# Shaping a minibinder against Klebsiella PilZ

A protein surface that mixes charged and oily side chains poses an awkward chemical problem. A partner must cover the oily parts without stranding a charge away from water or crowding it against a like charge. The pilus assembly protein PilZ from Klebsiella presents such a surface, built from strands, loops and a short helical stretch.

The target sequence, which may be one domain of the protein: MVQRRRDPRFRLRHEHEFFCHGRHKNGENYLFEIKDISDGGCALMTRSPNLKFLSHNAILKNAILALAEYGEITVDLVIKNVVMVTLDDNEKSDSYYQISCQFKFRHLDNKKRIEKVLLDLIMEAKRKKRV

The starting design, a 72-residue minibinder: MSREEKRRKRLKKIRTRVRPLRFTVDSIEEVAAKMRKSKDKKRNAELLEQYLYLIEIARQLIERIRKVAEEL

This is the structural model for those sequences.
């Protein structure tokens, strides 16, 4: 078994509201919420049925991470997994799709920007707990 | 954090959410145009679902902007 290094993932809270959006080469727009983020990838969420282009190892080129006050960072996303999550505790079952992605950076500057965002998020979370 | 720093950060939160809101509105317009031209029942059902999802995201962004503005 090959041991892969796990990147620490920062779980985003409601007030962050980070998004991933872009245009697939087939002409369709997409918009996903970002549920967590690390320096190597992210988990996205959508309730949209427009998932036809999200097969394993498919690449979303030039996806835009809209990270609120941190601005926008362009990355390529490699789709690793798409799972339907069903909320079993509801009488009306709500479902959404969770999409696991790895980043591919065309430019090292964008990798460094994500690392800085993660550091800032971690430091902000620690500061709030100390108060 | 000073009161002015908190206010500046909240104004920045508003500004940076306007960008995805603009993209969302542009996407809604594109989907609506596709729906007007399409006669394929299956495609129109998929476009309608995408349309409604985009509207929900726009509502969430507007609501977030409103809540941040109320705290100014």
């Amino acid at each position: 078994m090959v041991q892969r290094r796990r990147d620490p993932r920062f779980r985003l809270r409601h007030e962050h509201e980070f998004f991933c959006h872009g245009r697939h080469k087939n002409g369709e727009n997409y918009l996903f919420e970002i549920k967590d983020i690390s320096d190597g990838g992210c988990a996205l969420m959508t309730r949209s049925p427009n998932l036809k282009f999200l097969s394993h190892n498919a690449i979303l080129k030039n996806a835009i991470l809209a990270l609120a006050e941190y601005g926008e960072i362009t990355v390529d996303l490699v789709i690793k997994n798409v799972v339907m999550v069903t909320l079993d505790d509801n009488e009306k079952s709500d479902s959404y799709y969770q999409i696991s992605c790895q980043f591919k950076f065309r430019h090292l500057d964008n990798k460094k920007r994500i690392e800085k965002v993660l550091l800032d998020l971690i430091m902000e979370a620690k500061r709030k707990k100390r108060v | 954090m000073s009161r002015e720093e908190k206010r500046r950060k909240r104004l920045k939160k508003i500004r940076t959410r306007v960008r995805p809101l603009r993209f969302t509105v542009d996407s809604i317009e594109e989907v609506a145009a596709k729906m007007r031209k399409s006669k394929d029942k299956k495609r129109n059902a998929e476009l309608l679902e995408q349309y409604l999802y985009l509207i929900e995201i726009a509502r969430q962004l507007i609501e977030r902007i409103r809540k941040v503005a109320e705290e100014l």

All structures and binding outcomes here are computer predictions, not measurements. Each step makes one edit to the best design so far and is compared with that design.

## Along the binder's second helix

Is lysine in place of the binder's Glu46 predicted to enhance affinity, reduce it or leave it alone? The prediction is reduced affinity. The edit turns a negative charge positive, but neither this variant nor the starting design settles into a dependable position on the target, so no contact can explain the loss. Glu46 stays.

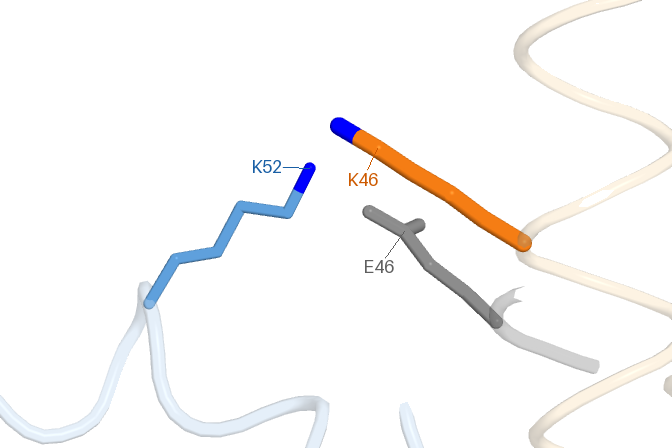
Lysine in place of the binder's Glu46, with target Lys52; in the close-ups, the old side chain is gray, the new one orange and target residues blue. Throughout, dashed lines are the polar contacts of just the one model drawn; the description keeps to bonds found in a majority of the models.

True or false: with tyrosine in place of Arg64, the binder is predicted to hold the target less tightly? True. A flexible, positive side chain gives way to a neutral aromatic ring. The placement is uncertain both before and after, leaving the cause open, and Arg64 is retained.

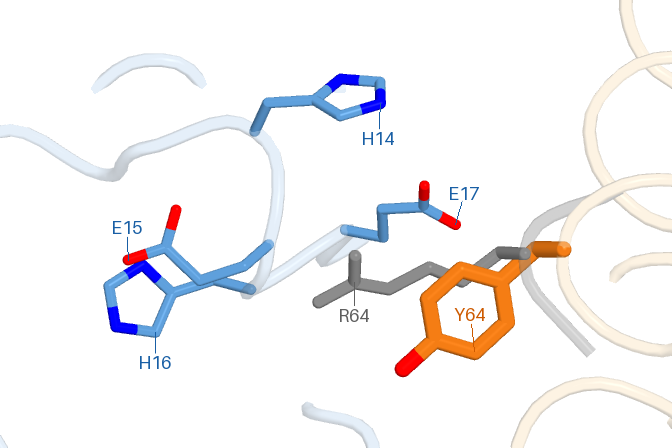
Tyrosine in place of the binder's Arg64, with target His14, Glu15, His16 and Glu17.

What is the likely effect of glutamine in place of the binder's Tyr53? A predicted loss in binding. Glutamine can still form hydrogen bonds but lacks the broad ring. With neither version reliably docked, the importance of that difference cannot be judged here, and the starting design remains the best so far.

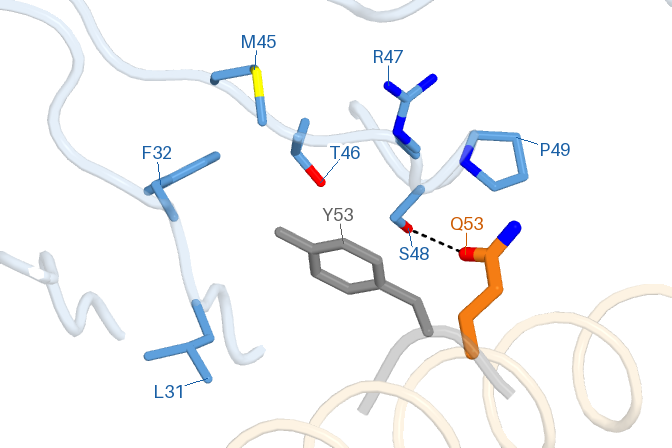
Glutamine in place of the binder's Tyr53, with target Leu31, Phe32 and Met45 through Pro49.

How would you categorise arginine in place of the binder's Gln60? Strongly affinity-enhancing, by prediction. The binder now takes up a well-defined position, with Arg60 forming a salt bridge to Glu33 on a target strand. Arginine offers reach and a positive charge that glutamine lacks, and the pairing plausibly helps fix the helix in place. This edit is carried forward.

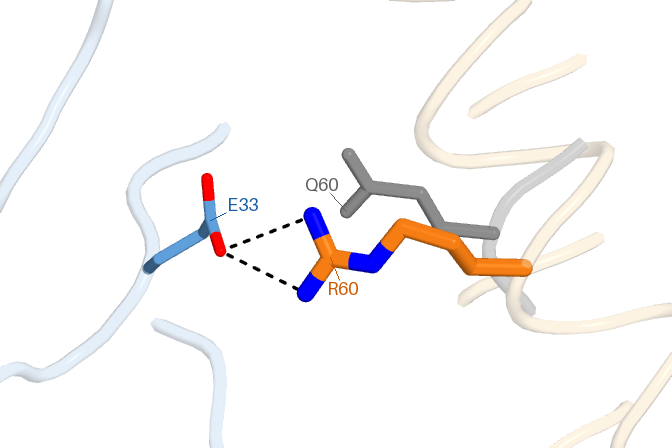
Arginine in place of the binder's Gln60, with target Glu33.

## The target's strands and their borders

True or false: methionine in place of Thr24, on the binder's first helix, weakens modelled binding? True. Both residues rest against target Leu31, so the longer, oilier side chain finds no new partner. The contacts do not account for the loss, although a compact residue may simply fit better here. Thr24 stays.

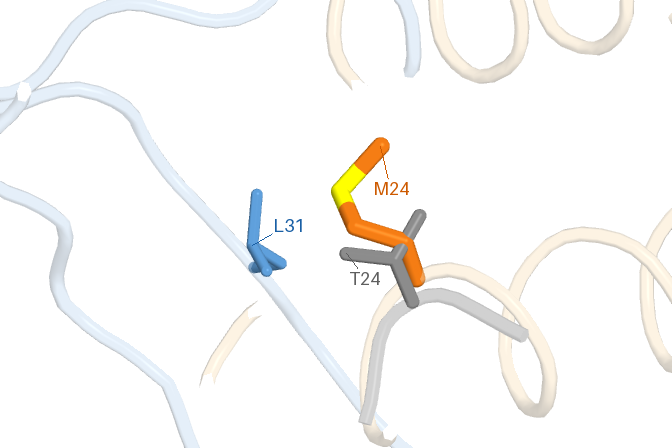
Methionine in place of the binder's Thr24, with target Leu31.

What is likely to follow from glutamate in place of the binder's Arg64? Weaker predicted binding. Arg64 lies against target Glu17 and forms a salt bridge with it, whereas glutamate brings a like charge close. The binder's Arg17 also loses its bridge to Glu17, while its Arg60 gains one. Trading attraction for repulsion probably outweighs that compensation, and the edit is dropped.

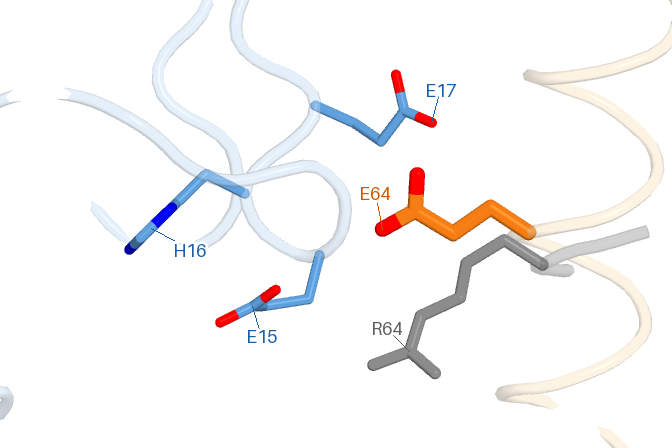
Glutamate in place of the binder's Arg64, with target Glu15, His16 and Glu17.

Does lysine in place of the binder's Tyr53 count as enhancing, reducing or neutral? It sharply reduces predicted affinity. The tyrosine donates a hydrogen bond to target Glu33 and leans on target Thr46 and Arg47. With lysine, the binder no longer has a dependable placement at all. A positive charge near Glu33 seems a poor substitute for a rigid ring with a polar tip, so Tyr53 remains.

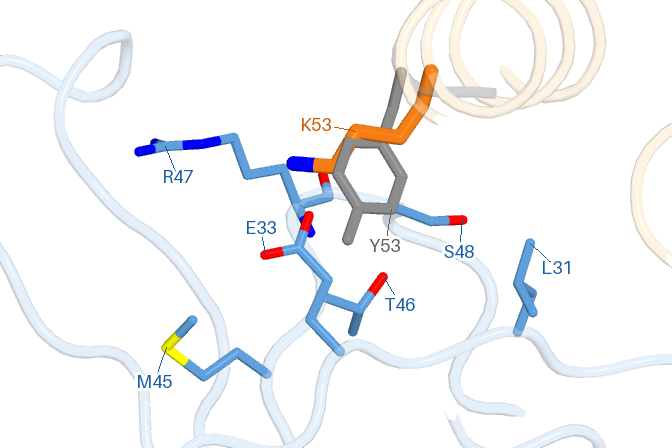
Lysine in place of the binder's Tyr53, with target Leu31, Glu33 and Met45 through Ser48.

## The target's loops

True or false: glutamine in place of the binder's Glu49 loosens the predicted complex? False; it is expected to bind more tightly. On the second helix, glutamate only grazes target Pro49, while glutamine settles against it. The binder's Arg64 also gains contact with target Glu15. A neutral amide is easier to draw out of water than a carboxylate, which may let it approach the nonpolar proline ring. Gln49 joins Arg60 in the best design so far.

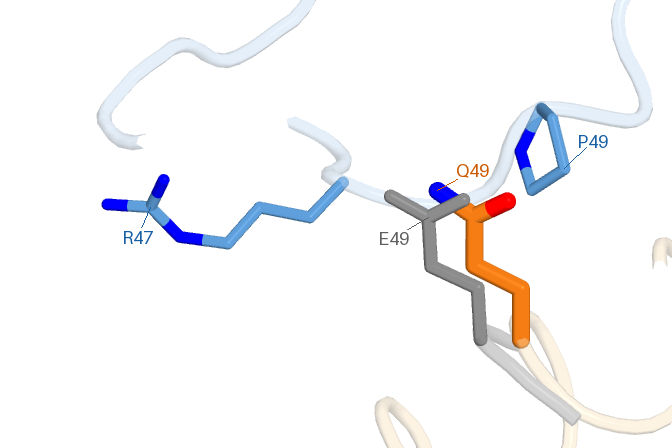
Glutamine in place of the binder's Glu49, with target Arg47 and Pro49.

What should we expect from methionine in place of Lys12, on the binder's first helix? A large loss in computed binding. Lysine lies along target Glu69 and hydrogen-bonds to its backbone; methionine touches Glu69 and Gly71 but cannot make that bond.

The changes spread along the helix. The binder's Thr16 gains a backbone hydrogen bond to target Ala68 and contact with Gly71, and its Pro20 meets target His21. However, its Arg17 loses a salt bridge to Glu69, and its Phe23 and Thr24 leave target Leu31. This wider rearrangement may matter more than the local bond. Lys12 is kept.

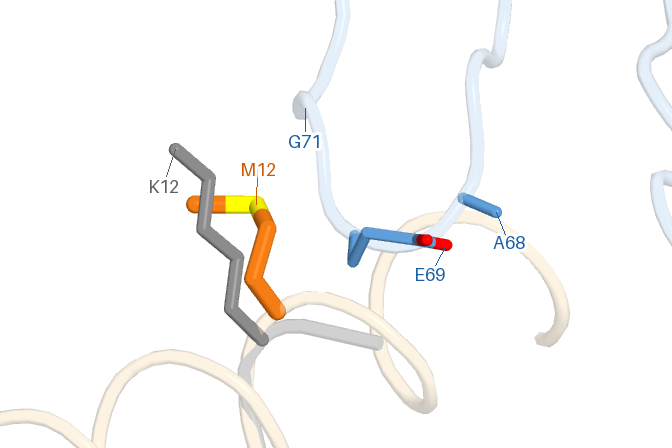
Methionine in place of the binder's Lys12, with target Ala68, Glu69 and Gly71, and the old binder laid onto the new pose.

## Around target Glu33 and Phe19

Which category fits isoleucine in place of the binder's Tyr53: enhancing, reducing or neutral? Reducing, and by a wide predicted margin. Isoleucine touches target Arg47 and Ser48 but gives up the contact with Thr46 and the hydrogen bond to Glu33. The binder's Lys34 also loses its salt bridge to target Glu28. Since glutamine and lysine fare poorly too, this position appears to need tyrosine's combination of ring and hydroxyl, and it keeps them.

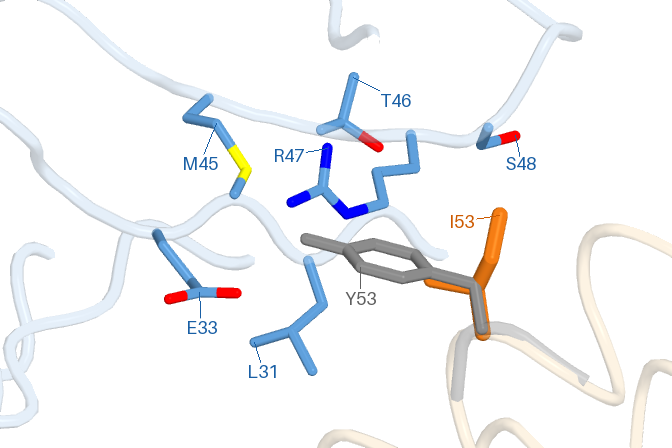
Isoleucine in place of the binder's Tyr53, with target Leu31, Glu33 and Met45 through Ser48.

True or false: asparagine in place of the binder's Arg60 is expected to bind less tightly? True. The short, neutral side chain loses the salt bridge to target Glu33 and finds no lasting partner, while the binder's Leu54 slips off target Leu31. Like the original glutamine, asparagine suggests that polarity alone is insufficient here. Arg60 stays.

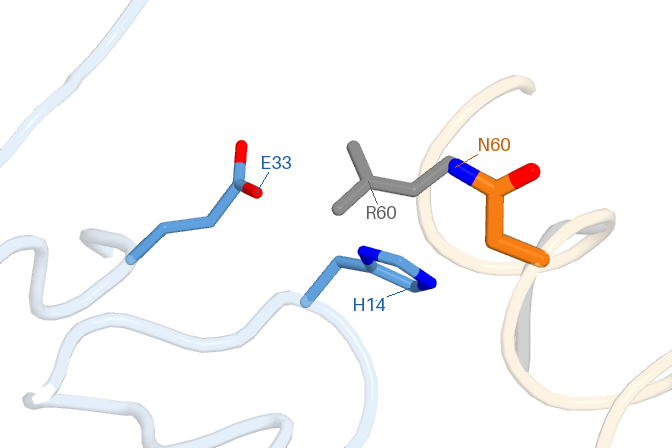
Asparagine in place of the binder's Arg60, with target His14 and Glu33.

What is the likely effect of alanine in place of the binder's Arg60? A steep fall in predicted binding. Alanine touches target His16 but cannot pair with Glu33. The binder's Arg64 also loses its close contact with target Glu15 and Glu17, and its Lys12 no longer bonds to the target's Glu69 backbone. Arginine, which is retained, seems to steady the interface well beyond its own salt bridge.

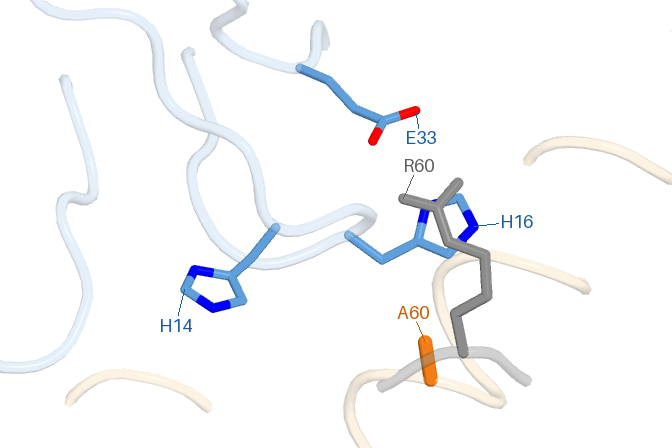
Alanine in place of the binder's Arg60, with target His14, His16 and Glu33.

How would you class tryptophan in place of Leu61, on the binder's second helix? As strongly affinity-reducing in the prediction. Leucine nestles against target Phe19, a natural pairing of nonpolar groups. With tryptophan, the binder's position becomes uncertain. The large, rigid ring system probably does not fit the available space, and Leu61 remains.

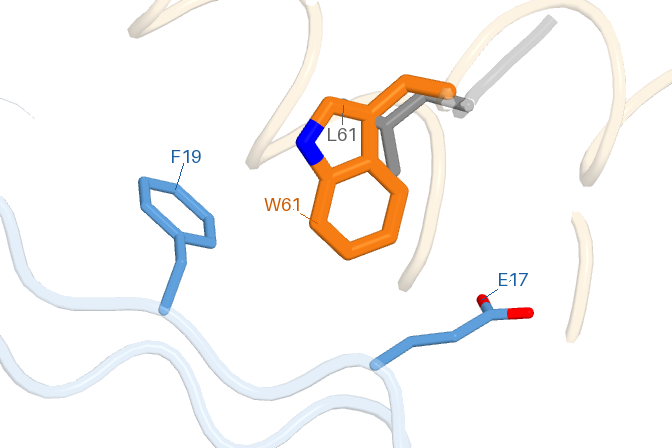
Tryptophan in place of the binder's Leu61, with target Glu17 and Phe19.

## The binder's first helix

True or false: arginine in place of the binder's Lys12 lowers predicted affinity? False; binding is computed to be roughly equal. Arginine keeps the charge but makes no persistent contact with the target, and the binder's Glu30 loses a hydrogen bond to target Asn29. Lysine's bond to the target's Glu69 backbone therefore looks dispensable, which argues against blaming its loss alone for the methionine result. With nothing gained, Lys12 stays.

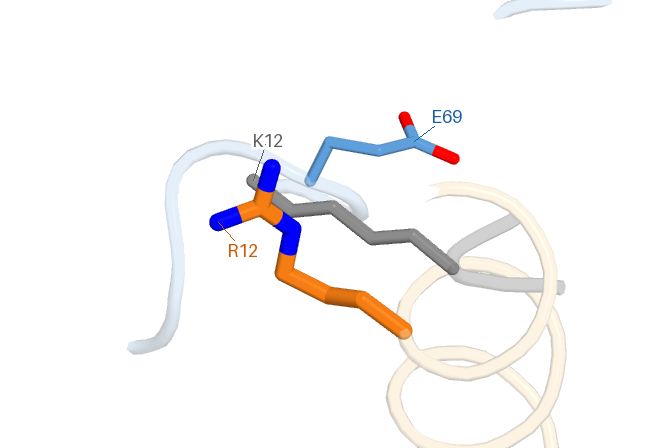
Arginine in place of the binder's Lys12, with target Glu69.

What is valine in place of the binder's Pro20 likely to do? It brings a large predicted gain in binding. Both residues touch target Phe19, and the differences lie nearby. The binder's Lys13 now meets target Ala68, while its Thr16 touches target Ala66 and hydrogen-bonds to the Ala68 backbone. Meanwhile, the binder's Lys12 loses its hydrogen bond to target Glu69, and its Arg17 loses salt bridges to target Glu17 and Glu69.

Proline lacks the backbone NH that a helix uses for hydrogen bonding. Valine restores it while staying small and nonpolar, which may let the helix seat itself better. Val20 is carried forward.

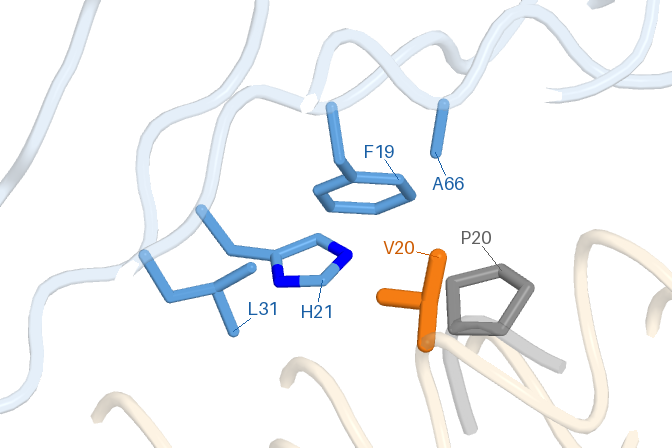
Valine in place of the binder's Pro20, with target Phe19, His21, Leu31 and Ala66.

## The edges of the interface

Is threonine in place of Gln50, on the binder's second helix, enhancing, reducing or neutral? About neutral for predicted affinity. Glutamine only brushes target Ser48, Pro49 and Asn50, whereas threonine sits against Ser48 and hydrogen-bonds to it. The new bond may merely replace one with water, leaving little net benefit. Gln50 is kept.

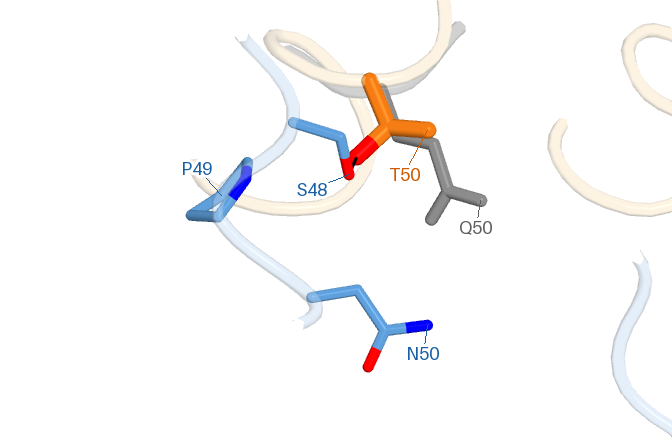
Threonine in place of the binder's Gln50, with target Ser48, Pro49 and Asn50.

True or false: with Val20 now present, methionine in place of the binder's Lys12 weakens modelled binding? False; the two are roughly equal, and Lys12 stays. Lysine now only rests against target Glu69. Methionine keeps that contact and adds Gly71, which the binder's Thr16 gives up. The earlier departure from target Leu31 does not recur, suggesting that the cost of this edit depends on how the rest of the helix sits.

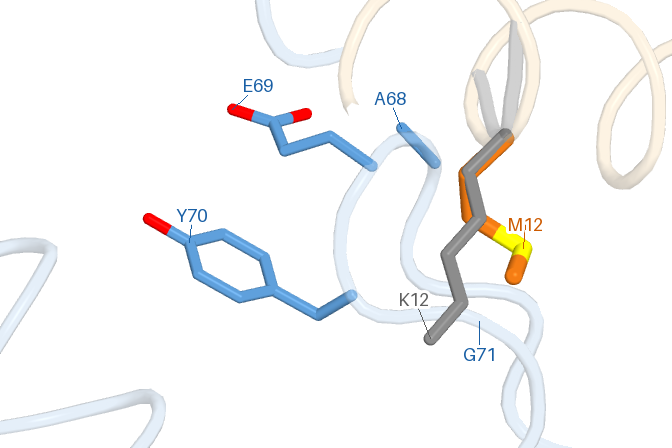
Methionine in place of the binder's Lys12, with target Ala68, Glu69, Tyr70 and Gly71.

## What the target wants

The best design overall carries Val20, Gln49 and Arg60, and is predicted to bind far better than the start, with a well-defined interface.

Its sequence: MSREEKRRKRLKKIRTRVRVLRFTVDSIEEVAAKMRKSKDKKRNAELLQQYLYLIEIARRLIERIRKVAEEL

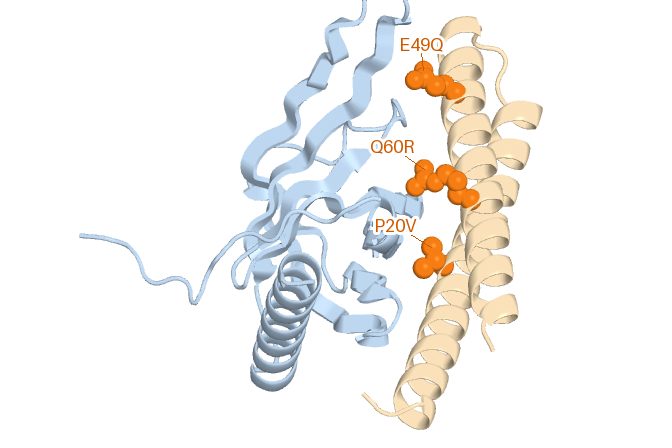
The whole final complex, with the target pale blue, the binder pale orange and side chains that differ from the start as orange spheres.

The predictions favor long, positive side chains facing the target's acidic patch. The binder's Arg60 pairs with target Glu17 and Glu33, and its Arg64 with Glu17. Beside them, position 53 favors tyrosine, which bonds to target Glu33 while lying across Thr46, Arg47 and Ser48.

Over the strands, the predictions favor modest side chains with nonpolar surface. The binder's Val20, Ile57 and Leu61 cover target Phe19, and its Thr24, Leu54 and Ile57 cover Leu31. Near target Pro49, neutral glutamine is preferred to glutamate at binder position 49. The binder's Thr16 and Phe23, and the salt bridges from its Arg19, Glu30 and Lys34, extend the interface, though none is tested directly. Binder positions 12 and 50 look more tolerant in the final design.

The changes to avoid, according to the predictions, are a negative charge facing target Glu17, a shorter neutral residue at binder position 60, replacing the tyrosine at 53, extra bulk at 24 or 61, lysine at 46, and a helix-disrupting proline at 20.